Biochemist: The target is the phosphatase NudJ from Pseudomonadota: MKIERERPYLAIYCIVRNGDKVLMLQRSNTGYADGKWSFPAGHVDEGESLTCAASRELKEETGLDLAQSDWIFRTIMHRRTADRRIIDVFMEATNWQGRPVNTEPYKCSALEFISPANASIELVDYITPVFHSLSENVVENYLEWGWGNNND

The starting nanobody, numbered sequentially along its chain, is: QVQLQESGGGLVQAGGSLRLSCAASGQTFSNYIFGWFRQAPGKEREFVALINIDPDNTYYADSVQGRFTISRDNAETTVYLQMNSLKPEDTAVYYCAAVRSDPDDPSADFKYWGQGTQVTVSS

Backbone model:
């Protein structure tokens, strides 16, 4: 008899600050949460470290070019949905330079720096606690979402 | 898990028309977002057109807007690209791509790709 082990999906989220604002993209033509804002993000590919995935996704979505050493850890979210479990890892960029551009306009309608204190921004729901925490210099290192807790 | 096979490429004179087909096999066709991309020699692959789960919801690159039309037929599990008013600049290998509409996917990156079909537009 085999014991089945959890095999969650792994996703990386890129936090890029410019002063007191954070780089956000607006989803479009993705079939989920279109019109909502999120960080630049994507899946971690097979054989890829978290910092490699962060640099790759940021480059693919914004054109910004960061080395793997330019990331620091912020938060892990253990997220449950109807049919899967996900580990969402949020990493923050250090010492980045350049001007971000919307490189994938077919799935991203806007790319903007937005204040974490902005109460009217419409976010992908599980992004919300992470985004707003960035206005307070206090970041919870571990969050759960979808396990029956409200406001995770 | 979906497999994609393009067809309908070929040689056509400038100003002409061509229709590409992308046959999909495997899992539930209706849950996928489809796109067409193209790659000319020595250039990076570029976006051409996208069709959402709702077939009326489409998006086009500026360079093809008004000339190309993407469509899908869920019964035939096929995506089409109708290309009109073709220009030599449209010469490329055209790839069909798919991604499952997935509420948990943060980036919705196209995951499944066909082998490509050559389109050559002579001047």
């Amino acid at each position: 008899m085999k014991i089945e082990r959890e095999r969650p999906y792994l996703a990386i989220y890129c936090i890029v600050r410019n002063g007191d604002k954070v780089l956000m993209l607006q989803r479009s033509n993705t079939g989920y949460a279109d019109g909502k804002w999120s960080f630049p993000a994507g899946h971690v590919d097979e054989g890829e470290s978290l910092t490699c995935a962060a640099s790759r996704e940021l480059k693919e979505e914004t054109g910004l070019d960061l080395a793997q050493s330019d990331w620091i850890f912020r938060t892990i979210m253990h997220r449950r949905t109807a049919d899967r479990r996900i580990i969402d890892v949020f990493m923050e960029a250090t010492n980045w330079q350049g001007r971000p551009v919307n490189t994938e306009p077919y799935k991203c309608s806007a790319l903007e720096f937005i204040s974490p204190a902005n109460a009217s921004i419409e976010l992908v729901d599980y992004i919300t606690p992470v985004f707003h925490s960035l206005s307070e210099n206090v970041v919870e290192n571990y969050l759960e979402w979808g396990w029956g807790n409200n406001n995770d | 898990q979906v497999q994609l096979q393009e067809s309908g490429g070929g040689l056509v004179q400038a100003g002409g028309s061509l229709r590409l087909s992308c046959a999909a096999s495997g899992q539930t066709f209706s849950n996928y977002i489809f796109g067409w991309f193209r790659q000319a020699p020595g250039k990076e692959r570029e976006f051409v057109a996208l069709i959402n789960i709702d077939p009326d919801n489409t998006y086009y690159a500026d360079s093809v807007q008004g000339r190309f039309t993407i469509s899908r037929d869920n019964a035939e599990t096929t995506v089409y690209l109708q290309m009109n008013s073709l220009k030599p600049e449209d010469t490329a290998v055209y790839y069909c791509a798919a991604v499952r509409s997935d509420p948990d996917d943060p980036s919705a990156d196209f995951k499944y790709w066909g082998q490509g079909t050559q389109v050559t537009v002579s001047s």

Structural biologist: Every structure and binding effect here is a computer prediction, not a measurement.

Biochemist: Is the effect of the binder mutations D102E+F110T on affinity positive, negative, or null?

Structural biologist: Strongly negative, by prediction. In the parent, D102 forms a salt bridge with target R84, and F110 lies against target Y106. The variant cannot be placed reliably on the target. Glutamate keeps the charge but lengthens the reach, while threonine gives up the ring; either could be responsible.

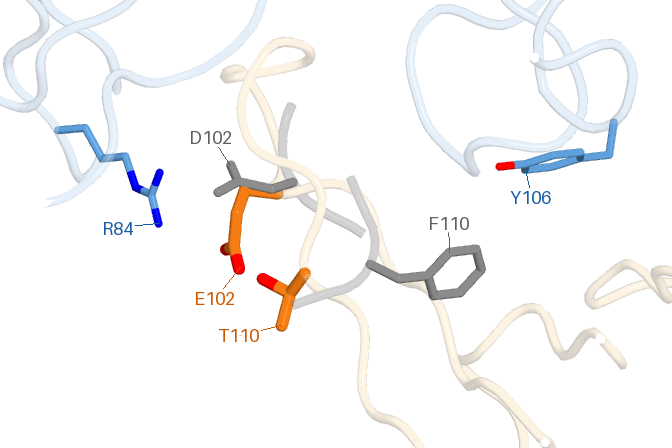
D102E+F110T beside target R84 and Y106, with old side chains gray, new ones orange and target residues blue. The close-ups each come from a single predicted structure, whose polar contacts are dashed; only those that persist from model to model count as bonds in the text.

Biochemist: Say we put S101T+D109R into the binder instead. Gain, loss, or no real change?

Structural biologist: A predicted gain, and this becomes the parent. Binder D109 pairs with target K107 but sits among the target's acidic E57, E60, E61 and E104. Arginine instead bridges to target D45, E57 and E60, despite the target's R56 nearby. Binder T101 rests against target G31, where serine made a hydrogen bond to the backbone. Turning repulsion into attraction is the likely benefit, though neither mutation is tested alone.

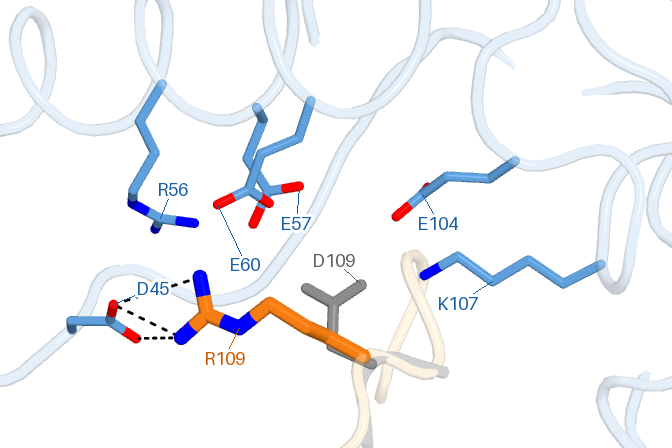
D109R among target D45, R56, E57, E60, E104 and K107.

Biochemist: Tell me plainly whether P103R+D105K helps or harms.

Structural biologist: It harms predicted binding severely. The parent's P103 contacts target Y32 and its D105 contacts target H43, whereas the variant has no dependable pose. I suspect that positive charges near the target's arginines, or the loss of proline's stiffness, unsettle the binder's CDR3 loop.

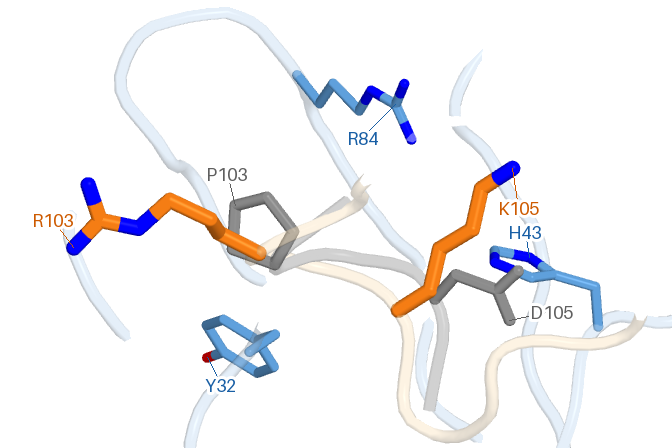
P103R+D105K with target Y32, H43 and R84.

Biochemist: What does N52K+R109N do to the strength of the complex?

Structural biologist: It weakens the modelled complex greatly, leaving no trustworthy arrangement. Binder N52 only grazes target N29, T30 and G31, and lysine may be too long there. A neutral asparagine at 109 cannot replace arginine's salt bridges to the target's acidic patch.

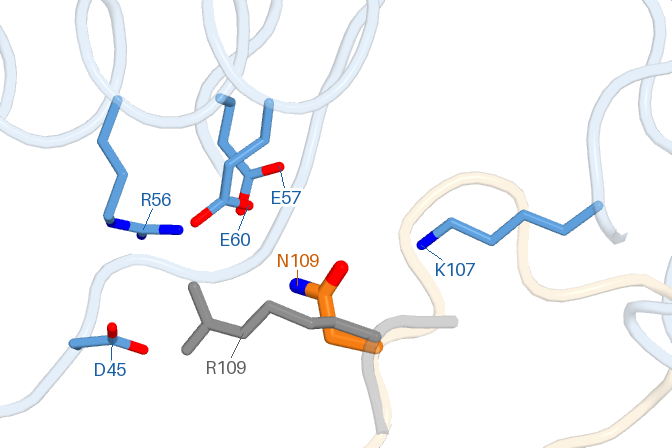
R109N laid onto the parent's pose, with target D45, R56, E57, E60 and K107.

Biochemist: Could Y59E+P103Y cost the binder some of its grip?

Structural biologist: Yes, the predicted grip loosens drastically, and the placement becomes uncertain. Binder Y59 covers target P105 and Y106, a ring surface that probably suits glutamate poorly. Tyrosine at 103 also replaces the compact proline against target Y32 with something much bulkier.

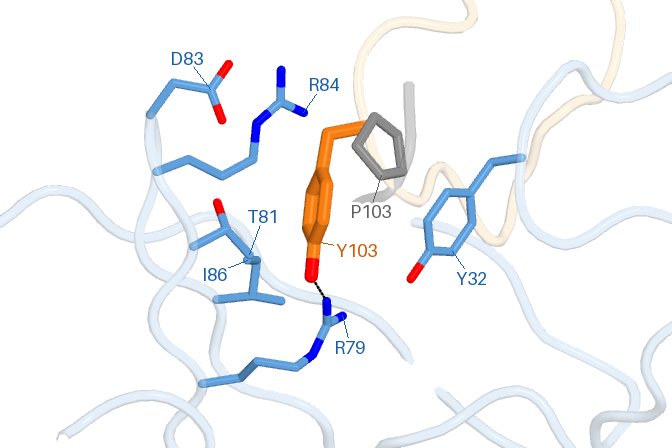
P103Y with target Y32, R79, T81, D83, R84 and I86.

Biochemist: Does Y59I+F110V represent an improvement?

Structural biologist: No, a large predicted regression, without a convincing pose. Both of these rings in the parent lean on target Y106. The replacements are still hydrophobic, which suggests that ring size or shape matters at one or both positions.

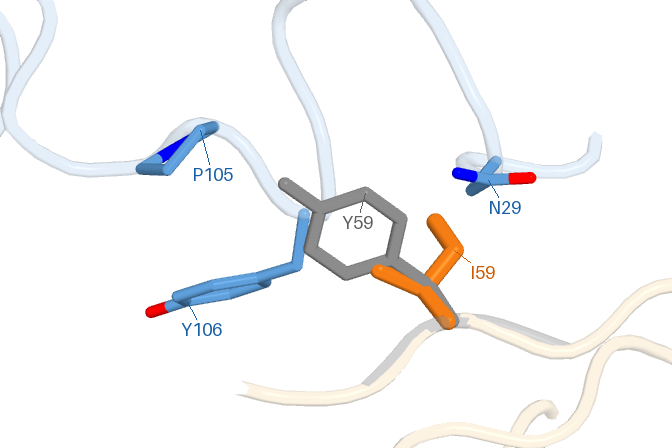
Y59I laid onto the parent's pose, with target N29, P105 and Y106.

Biochemist: Is the effect of V99H+D102Q positive, negative, or null?

Structural biologist: Positive in the prediction, so both join the parent. Binder V99 has no lasting contact, but histidine hydrogen-bonds to the backbone of target T30. Q102 trades the salt bridge with target R84 for a hydrogen bond and packing. Elsewhere, binder N52 and D105 gain hydrogen bonds to target N29 and R27, while binder D104 loses contact with target H43, R84 and I86. The new polar network may outweigh those losses.

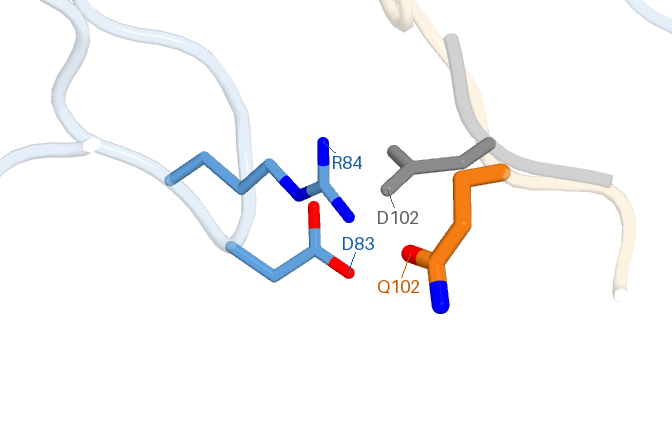
D102Q beside target D83 and R84.

Biochemist: Suppose we add Y59F+D104I. Gain, loss, or no real change?

Structural biologist: A large predicted loss. Binder F59 still covers target P105 and Y106. Isoleucine at 104 keeps the contact with target T81 but lacks aspartate's hydrogen bond to target Y32. A greasy, branched side chain may fit this polar spot badly, although such modest contact changes hardly explain the size of the drop.

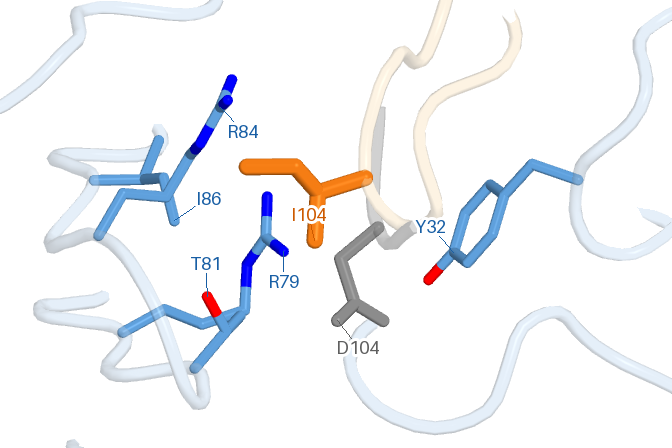
D104I with target Y32, R79, T81, R84 and I86.

Biochemist: Does Q102G+R109L help or harm?

Structural biologist: It harms computed binding. Glycine gives up the hold on target R84 and just brushes target Y32. Leucine forfeits the salt bridges to target D45 and E57 and scarcely reaches target K107. Hydrogen bonds to target N29 and R27 also go. Binder R100 newly pairs with target D83, but sits near target R84 and apparently cannot compensate.

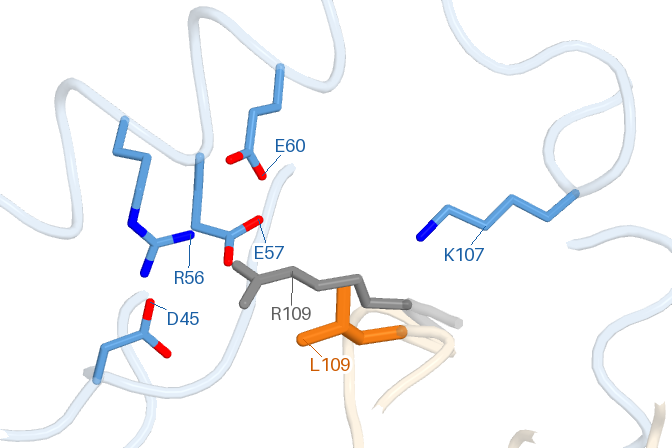
R109L with target D45, R56, E57, E60 and K107.

Biochemist: What does I53L+D104G do to the complex?

Structural biologist: It is predicted to strengthen it, and both are carried forward. Binder position 53 has no persistent target contact before or after. G104 exchanges aspartate's contacts with target Y32 and T81 for a backbone hydrogen bond to target R79. Binder Q102 also gains a hydrogen bond to target D83, and binder P106 reaches target A11. Perhaps glycine lets the loop settle closer, though an indirect effect of L53 remains possible.

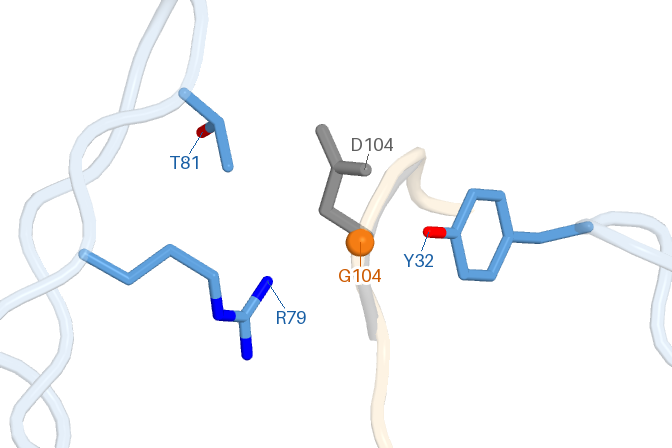
D104G with target Y32, R79 and T81.

Biochemist: Could L50N+G104D loosen the grip?

Structural biologist: Yes, the expected grip is far looser, with no reliable pose. In the parent, L50 sits against target N29 and Y106, and G104 bonds to target R79. Earlier parents accommodate aspartate at 104, so I suspect the loss of hydrophobic packing at 50, but the two effects are not separated.

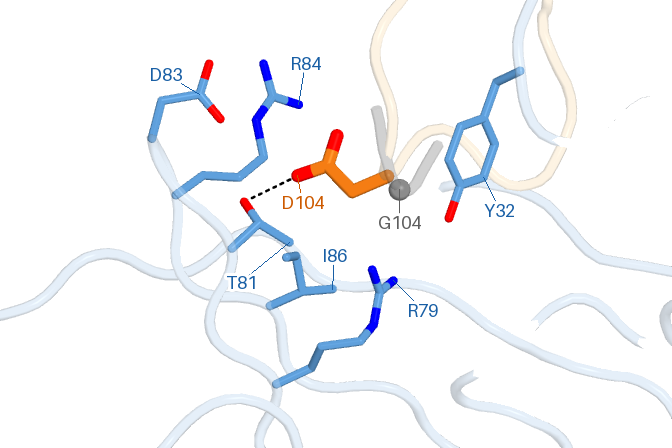
G104D with target Y32, R79, T81, D83, R84 and I86.

Biochemist: Is P103A+G104R an improvement?

Structural biologist: No, a steep predicted regression, again with no credible placement. Binder P103 now only skims target Y32 and T81, so alanine has little contact to lose, though it could loosen the loop. Arginine at 104 would bring bulk and like charge to where glycine meets target R79.

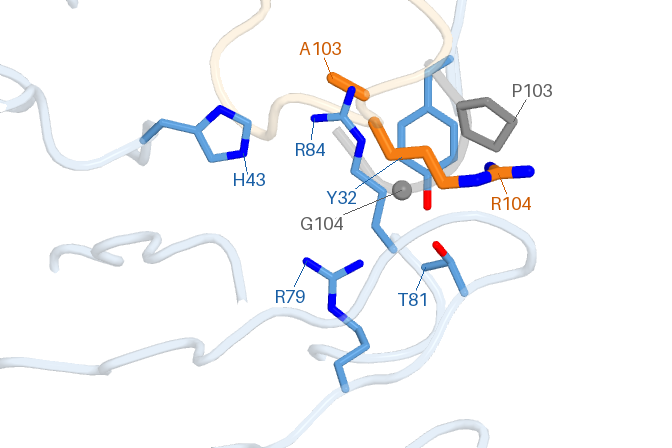
P103A+G104R with target Y32, H43, R79, T81 and R84.

Biochemist: And P103N+K111D: positive, negative, or null?

Structural biologist: Positive for predicted affinity, making this the parent. Asparagine, like proline, only skims target Y32 and T81, and binder position 111 has no stable contact either way. The contacts do not explain this gain.

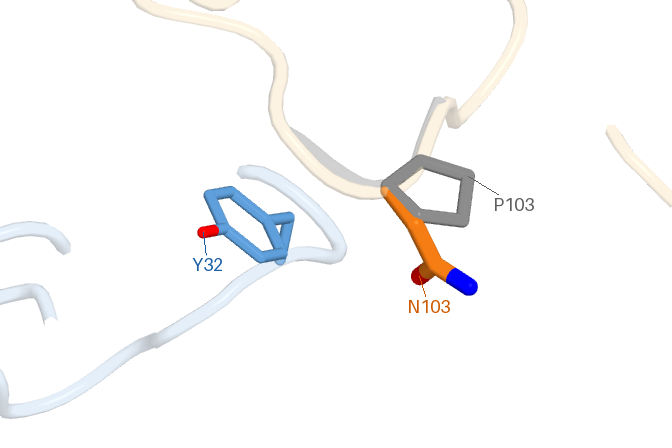
P103N beside target Y32.

Biochemist: Say we introduce P106Y+A108M. Gain, loss, or no real change?

Structural biologist: A heavy predicted loss. Binder P106 nestles against target A11, Y13 and H43. Tyrosine keeps target Y13 and the backbone bond to target R27, but exchanges A11 and H43 for target A41. Methionine retains alanine's contacts with target T30 and K107 and adds packing against the latter. Binder D105 gains a salt bridge to target R84 as binder Q102 stops packing there. Much survives, so crowding is only a guess.

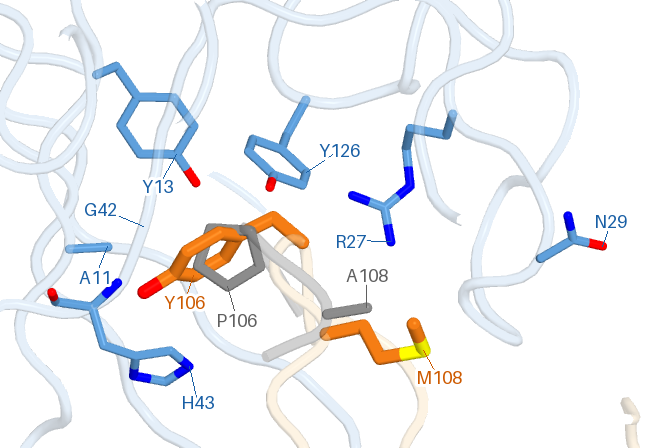
P106Y+A108M with target A11, Y13, R27, N29, G42, H43 and Y126.

Biochemist: Plainly, does I33M+R109K help or harm?

Structural biologist: It greatly harms predicted binding. Methionine keeps target T30 and adds target N29. Lysine pairs with target E57 and E60 rather than D45, and lies near the target's positive K107 as well as R56. Binder S107 gains a hydrogen bond to target K107, but binder N52, H99 and Q102 lose theirs to target N29, T30 and D83. Either mutation might shift the binder enough to disturb that network.

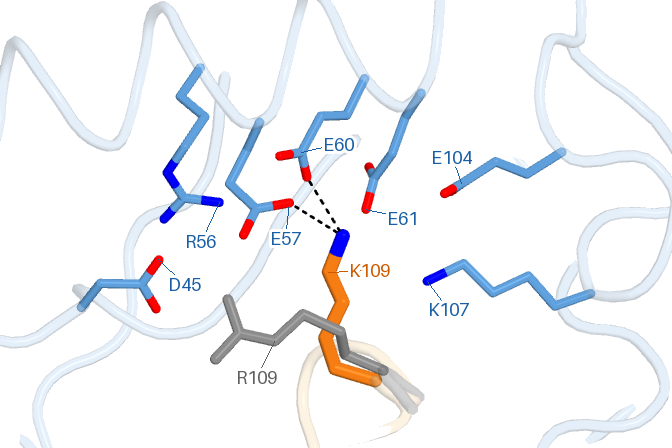
R109K among target D45, R56, E57, E60, E61, E104 and K107.

Biochemist: Which design comes out best overall?

Structural biologist: The one carrying I53L+V99H+S101T+D102Q+P103N+D104G+D109R+K111D. It is predicted to bind far better than the start, with a confidently modelled interface: QVQLQESGGGLVQAGGSLRLSCAASGQTFSNYIFGWFRQAPGKEREFVALINLDPDNTYYADSVQGRFTISRDNAETTVYLQMNSLKPEDTAVYYCAAHRTQNGDPSARFDYWGQGTQVTVSS

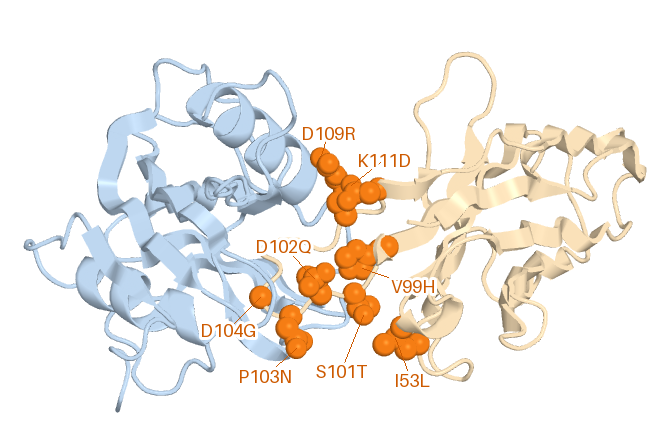
The whole final complex, with the target pale blue, the binder pale orange and side chains that differ from the start as orange spheres.

Biochemist: So what does this target want from a binder?

Structural biologist: The predictions favor an aromatic and hydrophobic cradle around target Y106, built from binder F37, F47, L50, Y59 and F110. They also favor side chains that hydrogen-bond: binder N52 to target N29, H99 to target T30, and Q102 to target D83. At the tip of CDR3 they prefer compact residues, with glycine at 104 offering its backbone to target R79, aspartate at 105 meeting target R27 and H43, and proline at 106 against target A11 and Y13. At 109, they favor arginine facing the acidic patch around target D45.

They disfavor shrinking the cradle's rings or making it polar, adding bulk or positive charge across binder positions 103 to 108, and replacing R109, even with lysine. Since the mutations all come in pairs, each single-position preference remains an inference.